Mutating a Helical Minibinder Against a Flavobacterium DUF2141 Protein

The binder covers a patch of a DUF2141 domain-containing protein from Flavobacterium where β-strands present aromatic side chains. Neighboring loops and a short helical stretch add hydrophobic residues and backbone groups available for hydrogen bonding.

Target sequence: MKTRLTILLSVLVCSVYGQKHNLTITLPNIKNSDGGIHVSVYDSKNKSSFTKIGYEFKVIDFKNDGVKGRYVIKNLPEGEYAIAIYHDENGDKKCNTNLIGIPKEGYGFTRLEKVWSIPKFDECKVLLNKNLSVPINLIY

Starting binder, 68 residues: EEFSDIEMMVMIHVLKREMPKDEFERFIKRKKKRVKEGKEKGDEEEARREVFRKMYKAYKAVQKALAQ

The predicted pose of the binder on its target:
């Protein structure tokens, strides 16, 4: 009886700590509504791999809805996340073939308005402990 | 090593900001030409890896100069 109650209580506590939330991104300075929005979500498990291919917690491509767009990343576990985002002008998920991997549109990170170097996770992290909406100012 | 799209965008942005304008423009023109030639010859992946390596080298040089 007591062993079963202890196991049940442990399961209940884990369920509470495993709550999930939505993280909404807005792009208030996006210059147009063409193409798509490429979003890469990184969690805190591998902070040193922030920005690296293959270490994303989640990758989502959204249709570009312009300045009014709300890009909802659903059902993220509670925790710290850093978001990297860019405008995918042609939607083929390759770097722009007319430039050496330079999209004509903007890129950005959570919390950063200016970028001096490839940023670290801790510079960009936001705490997700409830549904949250954060703006990203794109850099052109 | 591989670079993500966002890493490449950051490096190019830093080079554009920190290099003399004419040097940056020539640098980018040469890299675009190398990739275009790679597409025509069927070695685009090799051309892009070469370009990425040279871009990173330039980025690191700029970062080192800024740290002084």
């Amino acid at each position: 009886m007591k062993t079963r109650l202890t196991i049940l209580l442990s399961v209940l506590v884990c369920s509470v700590y495993g709550q999930k939330h939505n993280l909404t991104i807005t792009l208030p300075n996006i210059k147009n509504s063409d193409g798509g929005i490429h979003v890469s979500v990184y969690d805190s498990k591998n902070k040193s791999s922030f920005t690296k291919i293959g270490y994303e917690f989640k990758v989502i491509d959204f249709k570009n809805d312009g300045v009014k767009g709300r890009y909802v990343i659903k059902n993220l576990p509670e925790g710290e996340y850093a978001i990297a985002i860019y405008h995918d002008e042609n939607g083929d998920k390759k770097c722009n073939t007319n430039l050496i991997g330079i999209p004509k549109e903007g890129y950005g990170f959570t919390r950063l308005e200016k970028v001096w170097s490839i940023p670290k996770f801790d510079e960009c992290k936001v705490l997700l402990n409830k549904n949250l909406s954060v703006p990203i100012n794109l850099i052109y | 090593e591989e670079f993500s799209d966002i890493e490449m965008m950051v490096m190019i942005h830093v080079l554009k900001r920190e290099m003399p304008k004419d040097e940056f423009e020539r640098f980018i023109k040469r890299k675009k030409k190398r990739v275009k030639e790679g597409k025509e010859k069927g070695d685009e992946e090799e051309a892009r890896r070469e370009v990425f390596r040279k871009m990173y080298k330039a980025y690191k040089a700029v970062q080192k100069a800024l740290a002084q």

In the starting design, the first of the binder's three helices lies across target Y86, Y107 and F109 and touches the target loops carrying T51 to I53 and V115 to I118. The second helix meets target L99 and I100, and the third reaches target I100, W116 and I118. All structures and outcomes here are computed predictions, and none has been tested in the laboratory.

Each mutant is made from, and compared with, the best design so far, called the baseline. Mutations always refer to the binder, and the first baseline is the starting design.

1. S4G + M8E gives a large predicted loss of binding. Binder S4, just before the first helix, hydrogen-bonds to the backbone of target T51 and rests against target I53, while glycine keeps only a faint contact with I53. Within the helix, E8 gains hydrogen bonds to the backbone of target L99 and I100. Losing the serine's anchor may outweigh these new bonds, although a charge beside hydrophobic residues could also be costly.

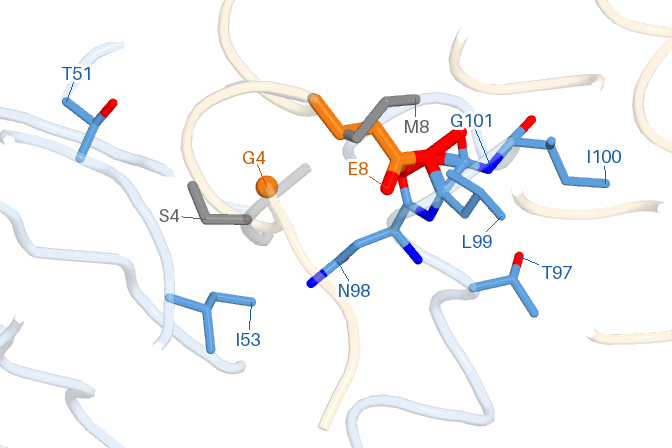
M8E and S4G are shown with target T51, I53, L99 and I100, with old side chains in gray, new ones in orange and target residues in blue. Each close-up shows one of several predicted models, with close polar atoms joined by dashes; some don't hold up in repeat predictions, and the text doesn't count them.

2. V14I + K31R scores about level with the baseline and is not kept. In the first helix, the longer I14 settles against target W116, which valine only grazes. In the second, R31 loses the lysine's marginal contact with target I100. Binder V10 also loses target S117, so small gains and losses may cancel.

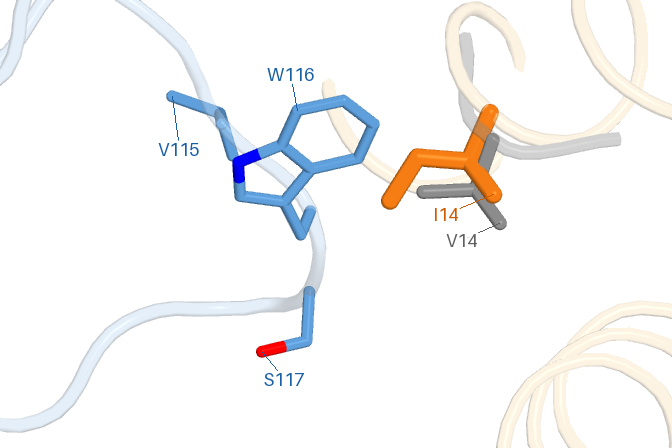
V14I is shown beside target V115, W116 and S117.

3. V14I + K32E leaves computed binding essentially unchanged, and the baseline stays. Binder I14 again reaches target W116. In the second helix, E32 lies against target L99 and I100 just as lysine does. Tolerance of a charge reversal suggests that this contact depends on the carbon stem of the side chain more than on its tip.

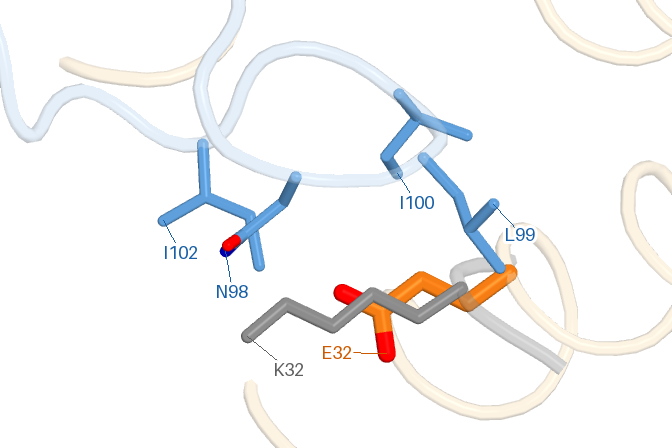
K32E is shown near target N98, L99, I100 and I102.

4. K39E + V51N makes no appreciable difference to predicted binding and is set aside. Binder position 39, in the second helix, has no lasting contact with the target in either form. In the third helix, V51 touches target I100, whereas N51 touches target L99. This part of the interface appears to accept a small polar residue.

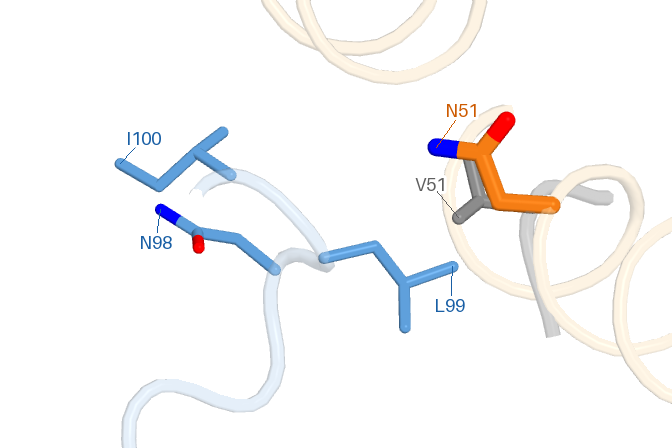
V51N is shown with target N98, L99 and I100.

5. F3V + R17Q is predicted to diminish binding. Binder R17, in the first helix, lies against target W116 and hydrogen-bonds to the backbone of target V115 and W116. The shorter glutamine hardly reaches either. Since binder position 3 only brushes target I53 before and after, the lost arginine is the likelier cause.

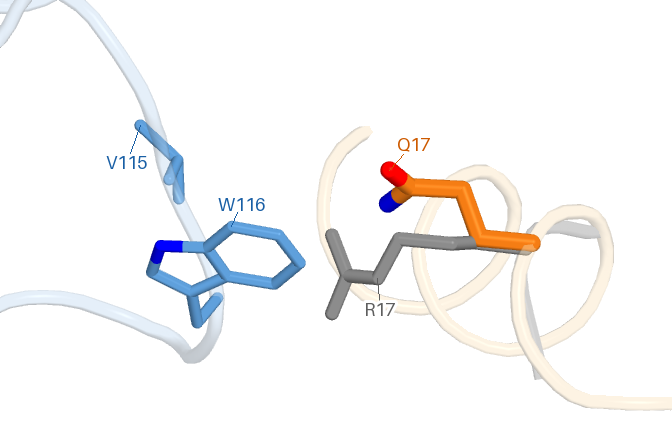
R17Q is shown beside target V115 and W116.

6. S4G + V10L scores far below the baseline. Binder V10, in the first helix, normally sits among target Y107, F109, V115, S117 and I118. The mutant cannot be placed reliably on the target, so its contacts are unknown. Leucine may crowd the valine's site, but S4G also appears in the large predicted loss of mutant 1 and could be responsible here.

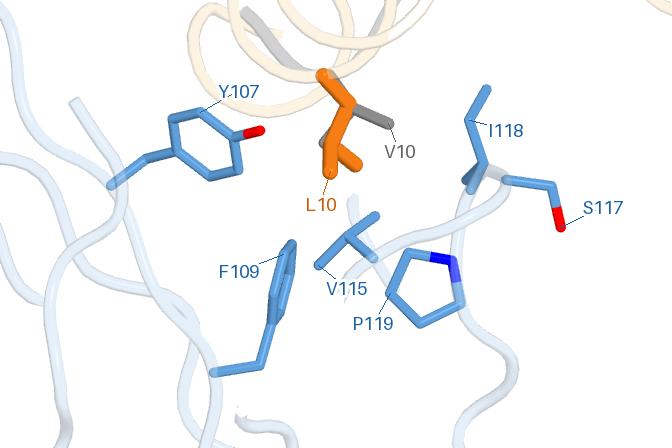
V10L is shown among target Y107, F109, V115, S117 and I118.

7. With E7L + Q63R, computed binding goes down sharply. Binder E7, in the first helix, forms a hydrogen bond to target T51 and a salt bridge to target K52. Leucine can make neither and retains only the contact with target I118. In the third helix, R63 rests on target S117, giving up the glutamine's bond to the backbone of target W116. Either loss of polar bonding could contribute.

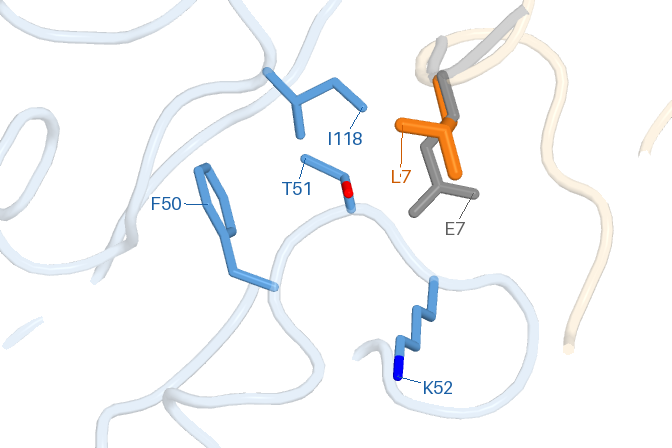
E7L is shown with target F50, T51, K52 and I118.

8. D5L + V10F is much less likely to bind, by the model. No dependable bound arrangement emerges. In the baseline, binder D5 opens the first helix, hydrogen-bonding to target Y86 and touching target C95. Leucine cannot supply that bond, and phenylalanine may be too large for the space around binder V10, but the two effects cannot be separated.

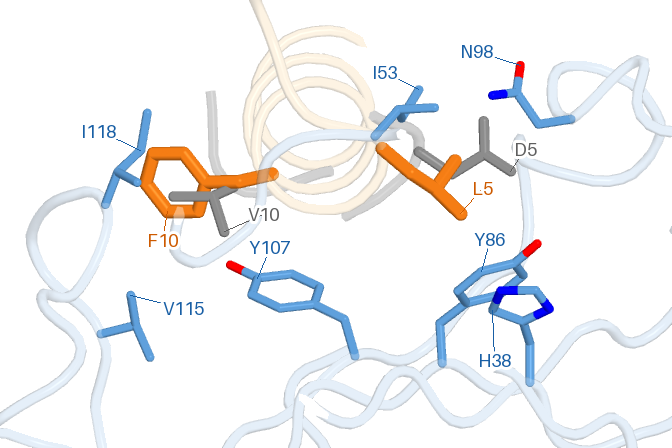
V10F and D5L are shown with target residues including Y86, Y107, V115 and I118.

9. E2M + I6L brings a predicted loss. Binder position 2 has little contact to lose, but I6, in the first helix, fits against target A84, Y107 and F109. Leucine touches target A84 and Y86 instead, and binder D5 loses its hold on Y86. Because the two side chains are isomers, the result suggests that the position of the branch matters on these strands.

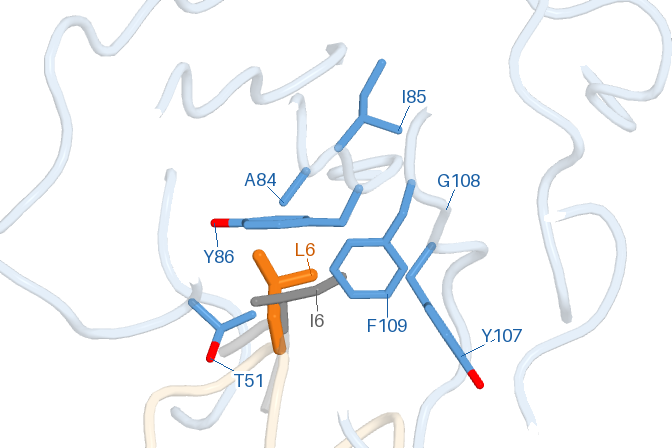
I6L is shown against target A84, Y86, Y107 and F109.

10. I6R + E7D is predicted to diminish binding greatly. The binder's placement becomes too uncertain for new contacts to be read. Arginine puts a long, charged side chain where binder I6 meets a hydrophobic surface, a plausible cause, although shortening binder E7 could also affect its bonds to target T51 and K52.

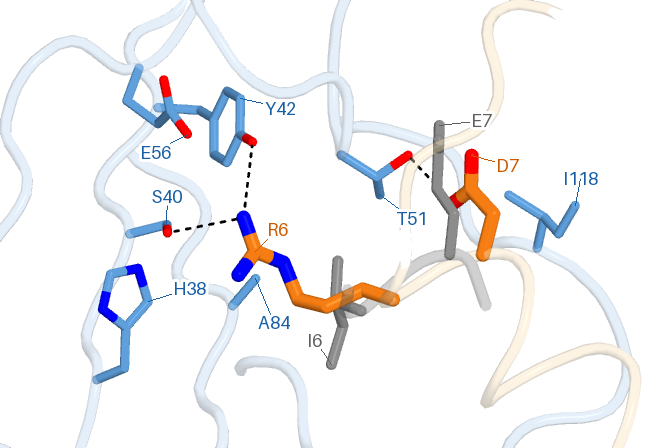
I6R and E7D are shown with target residues including Y42, T51, A84 and I118.

11. I28Q + V51A yields neither a clear predicted gain nor a loss, and is not carried forward. In the second helix, Q28 adds a hydrogen bond to the backbone of target G101, where isoleucine has no stable contact. Binder A51 loses the valine's contact with target I100. The changes may offset each other, or both may matter little.

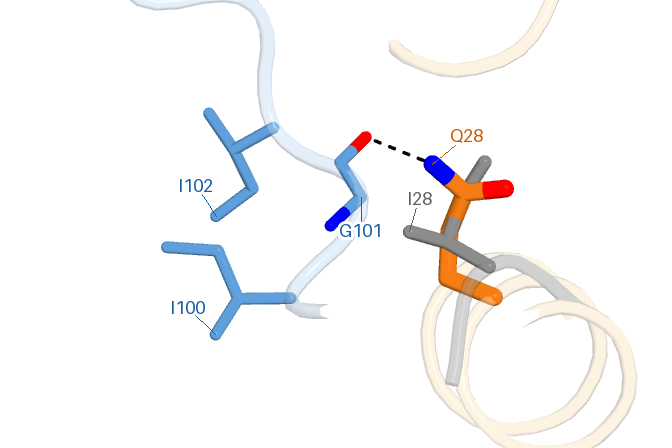
I28Q is shown near target I100, G101 and I102.

12. For Y59R + Q63G, computed binding drops steeply. Binder Y59, in the third helix, lies against target I118 and hydrogen-bonds to its backbone. Arginine bonds to the backbone of target W116 instead, while G63 loses touch with the target. Binder I6 and K32 also lose contact with target A84 and I100, respectively, suggesting that this part of the third helix helps seat the whole binder.

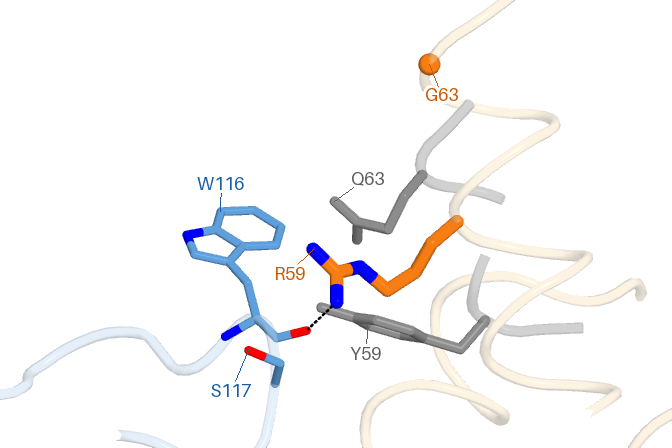
Y59R and Q63G are shown by target W116 and S117, with the old binder superimposed on the new pose.

13. E7D + Q63M scores about the same as the baseline, which is retained. Binder D7 preserves the hydrogen bond to target T51 and the salt bridge to target K52. Binder M63 exchanges the bond to the backbone of target W116 for contact with target S117. That bond thus seems dispensable, and the tolerance of aspartate points to I6R as the main problem in mutant 10.

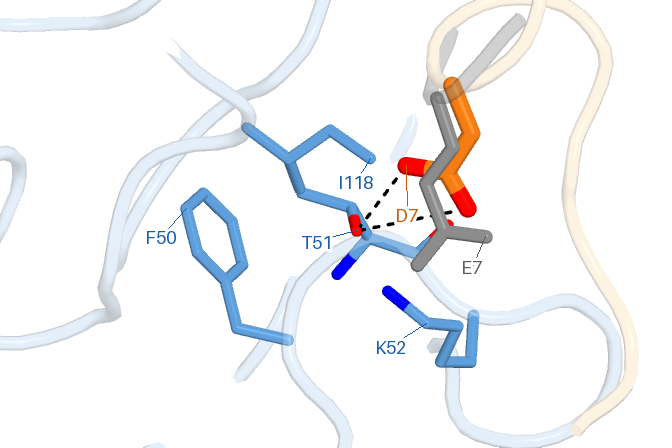
E7D is shown beside target F50, T51, K52 and I118.

14. E7W + V51L produces a large predicted loss. The model finds no convincing way to seat this mutant. Binder position 51 has already accepted asparagine and alanine, so suspicion falls on the tryptophan, whose bulky ring probably fits poorly among target T51, K52 and I118.

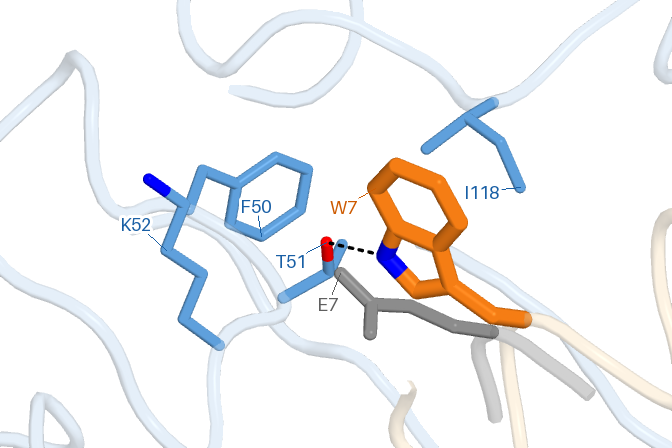
E7W is shown with target F50, T51, K52 and I118.

15. E7Q + Q63L is predicted to boost binding, and both mutations enter the baseline. Binder Q7 keeps the hydrogen bond to target T51 and the contact with target I118, without the salt bridge to target K52. Binder L63 rests on target S117 in place of bonding to the backbone of target W116. A neutral amide may be easier to bury than a carboxylate, and leucine may cover the loop well, but neither mutation is tested alone.

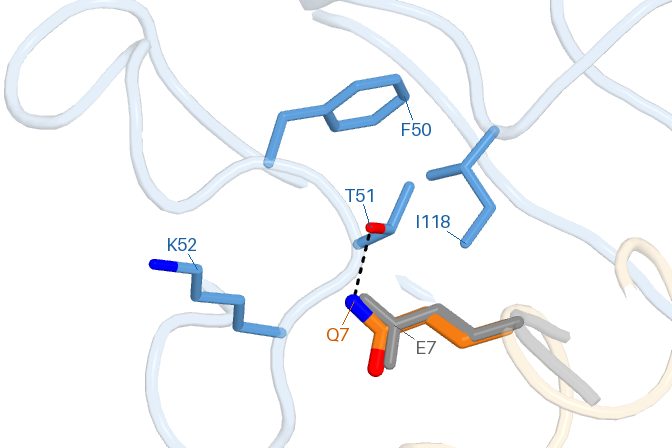
E7Q is shown near target F50, T51, K52 and I118.

16. R17K + L63R scores below the new baseline. Binder K17 still touches target W116 but lacks the hydrogen bonds to the backbone of target V115 and W116. Together with mutant 5, this suggests that the loop favors arginine's forked hydrogen-bonding group over positive charge alone. Binder R63 keeps the contact with target S117, though replacing leucine may also carry a cost.

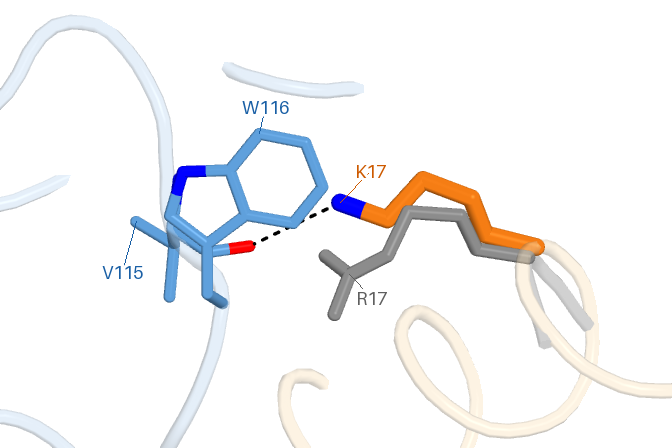
R17K is shown beside target V115 and W116.

17. With H13Q + K31R, computed binding goes down. Binder H13, in the first helix, hydrogen-bonds to target Y107 and fits against both Y107 and I139. Glutamine still touches Y107 but loses the bond and the I139 contact. Binder R31 draws away from target I100, which K31 touches in this baseline. Since K31R is tolerated in mutant 2, the missing histidine ring is the more probable cause.

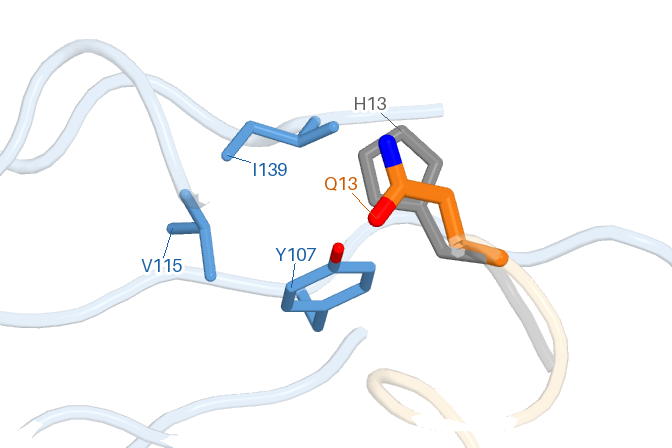
H13Q is shown with target Y107, V115 and I139.

18. D22E + F52W is more likely to bind, by the model, and becomes the baseline. In the third helix, binder W52 reaches target I100, which the smaller phenylalanine does not consistently touch. Binder I6 gains contact with target T51, while binder M11 loses target I118. Position 22 in the binder's second helix stays clear of the target, so the larger ring probably explains the gain, though its effect is not isolated.

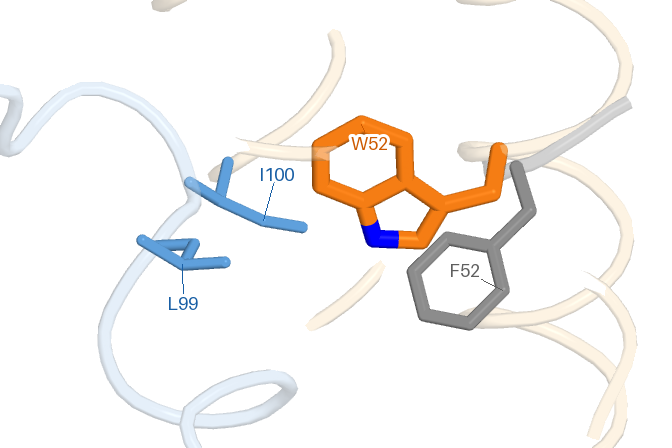
F52W is shown next to target L99 and I100.

19. E1H + Q7H scores far below the baseline. Binder E1 has no persistent contact in this baseline, and H1 merely grazes target I53. Binder H7 keeps the bond to target T51, adds one to its backbone and touches target K52. Elsewhere, binder I6 loses target T51, and binder R48 loses a hydrogen bond to the backbone of target N96. The ring may shift the binder, but these contacts do not readily explain so large a loss.

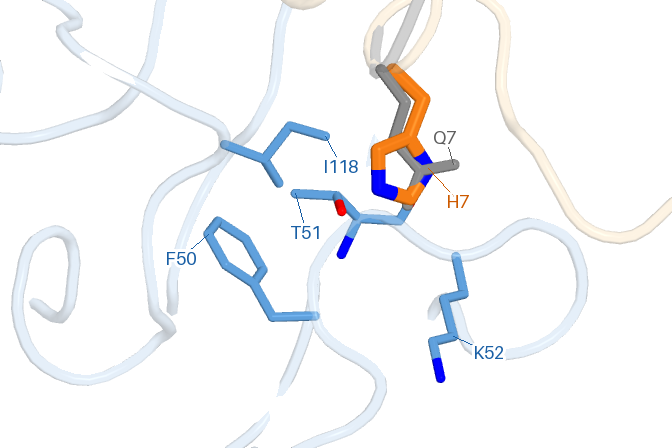
Q7H is shown with target F50, T51, K52 and I118.

The best design overall is mutant 18, which carries E7Q + D22E + F52W + Q63L. It scores far above the starting design, and its interface is predicted with confidence.

Final binder: EEFSDIQMMVMIHVLKREMPKEEFERFIKRKKKRVKEGKEKGDEEEARREVWRKMYKAYKAVLKALAQ

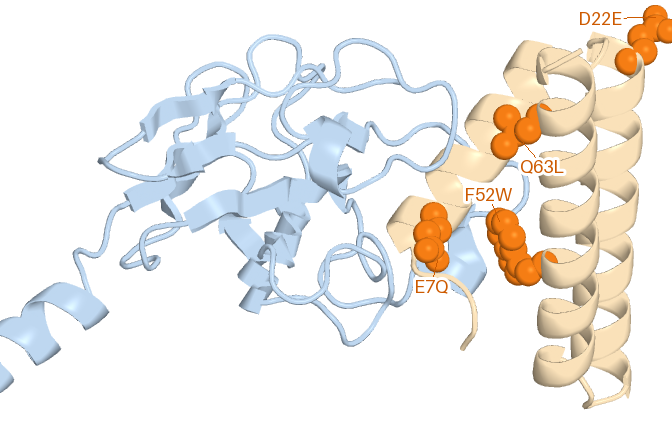
The final complex is shown with the target in pale blue, the binder in pale orange and the side chains that differ from the start as orange spheres.

The predictions favor a binder whose first helix carries most of the interface. Compact, β-branched I6 and V10 cover target Y107 and F109. Around them, binder S4 bonds to the backbone of target T51, binder D5 to target Y86, binder H13 to target Y107, and binder R17 to the backbone of target V115 and W116. Binder position 7 suits an amide or acid that bonds to target T51, with glutamine in the best design. The third helix supports this core with W52 on target I100, Y59 on target I118 and L63 on target S117. Binder positions 14, 28, 32, 39 and 51 appear more permissive.

Because the mutations come in pairs, individual preferences remain inferences. With that limit, the predictions argue against charge or altered branching at binder position 6, larger residues at 10, and leucine or rings at 7. They also disfavor giving up the hydrogen-bonding side chains at 4, 5, 13, 17 and 59, or placing arginine or glycine at 63. An added contact alone does not ensure a predicted gain, and the favored designs keep the first helix's fit on the target's strands intact.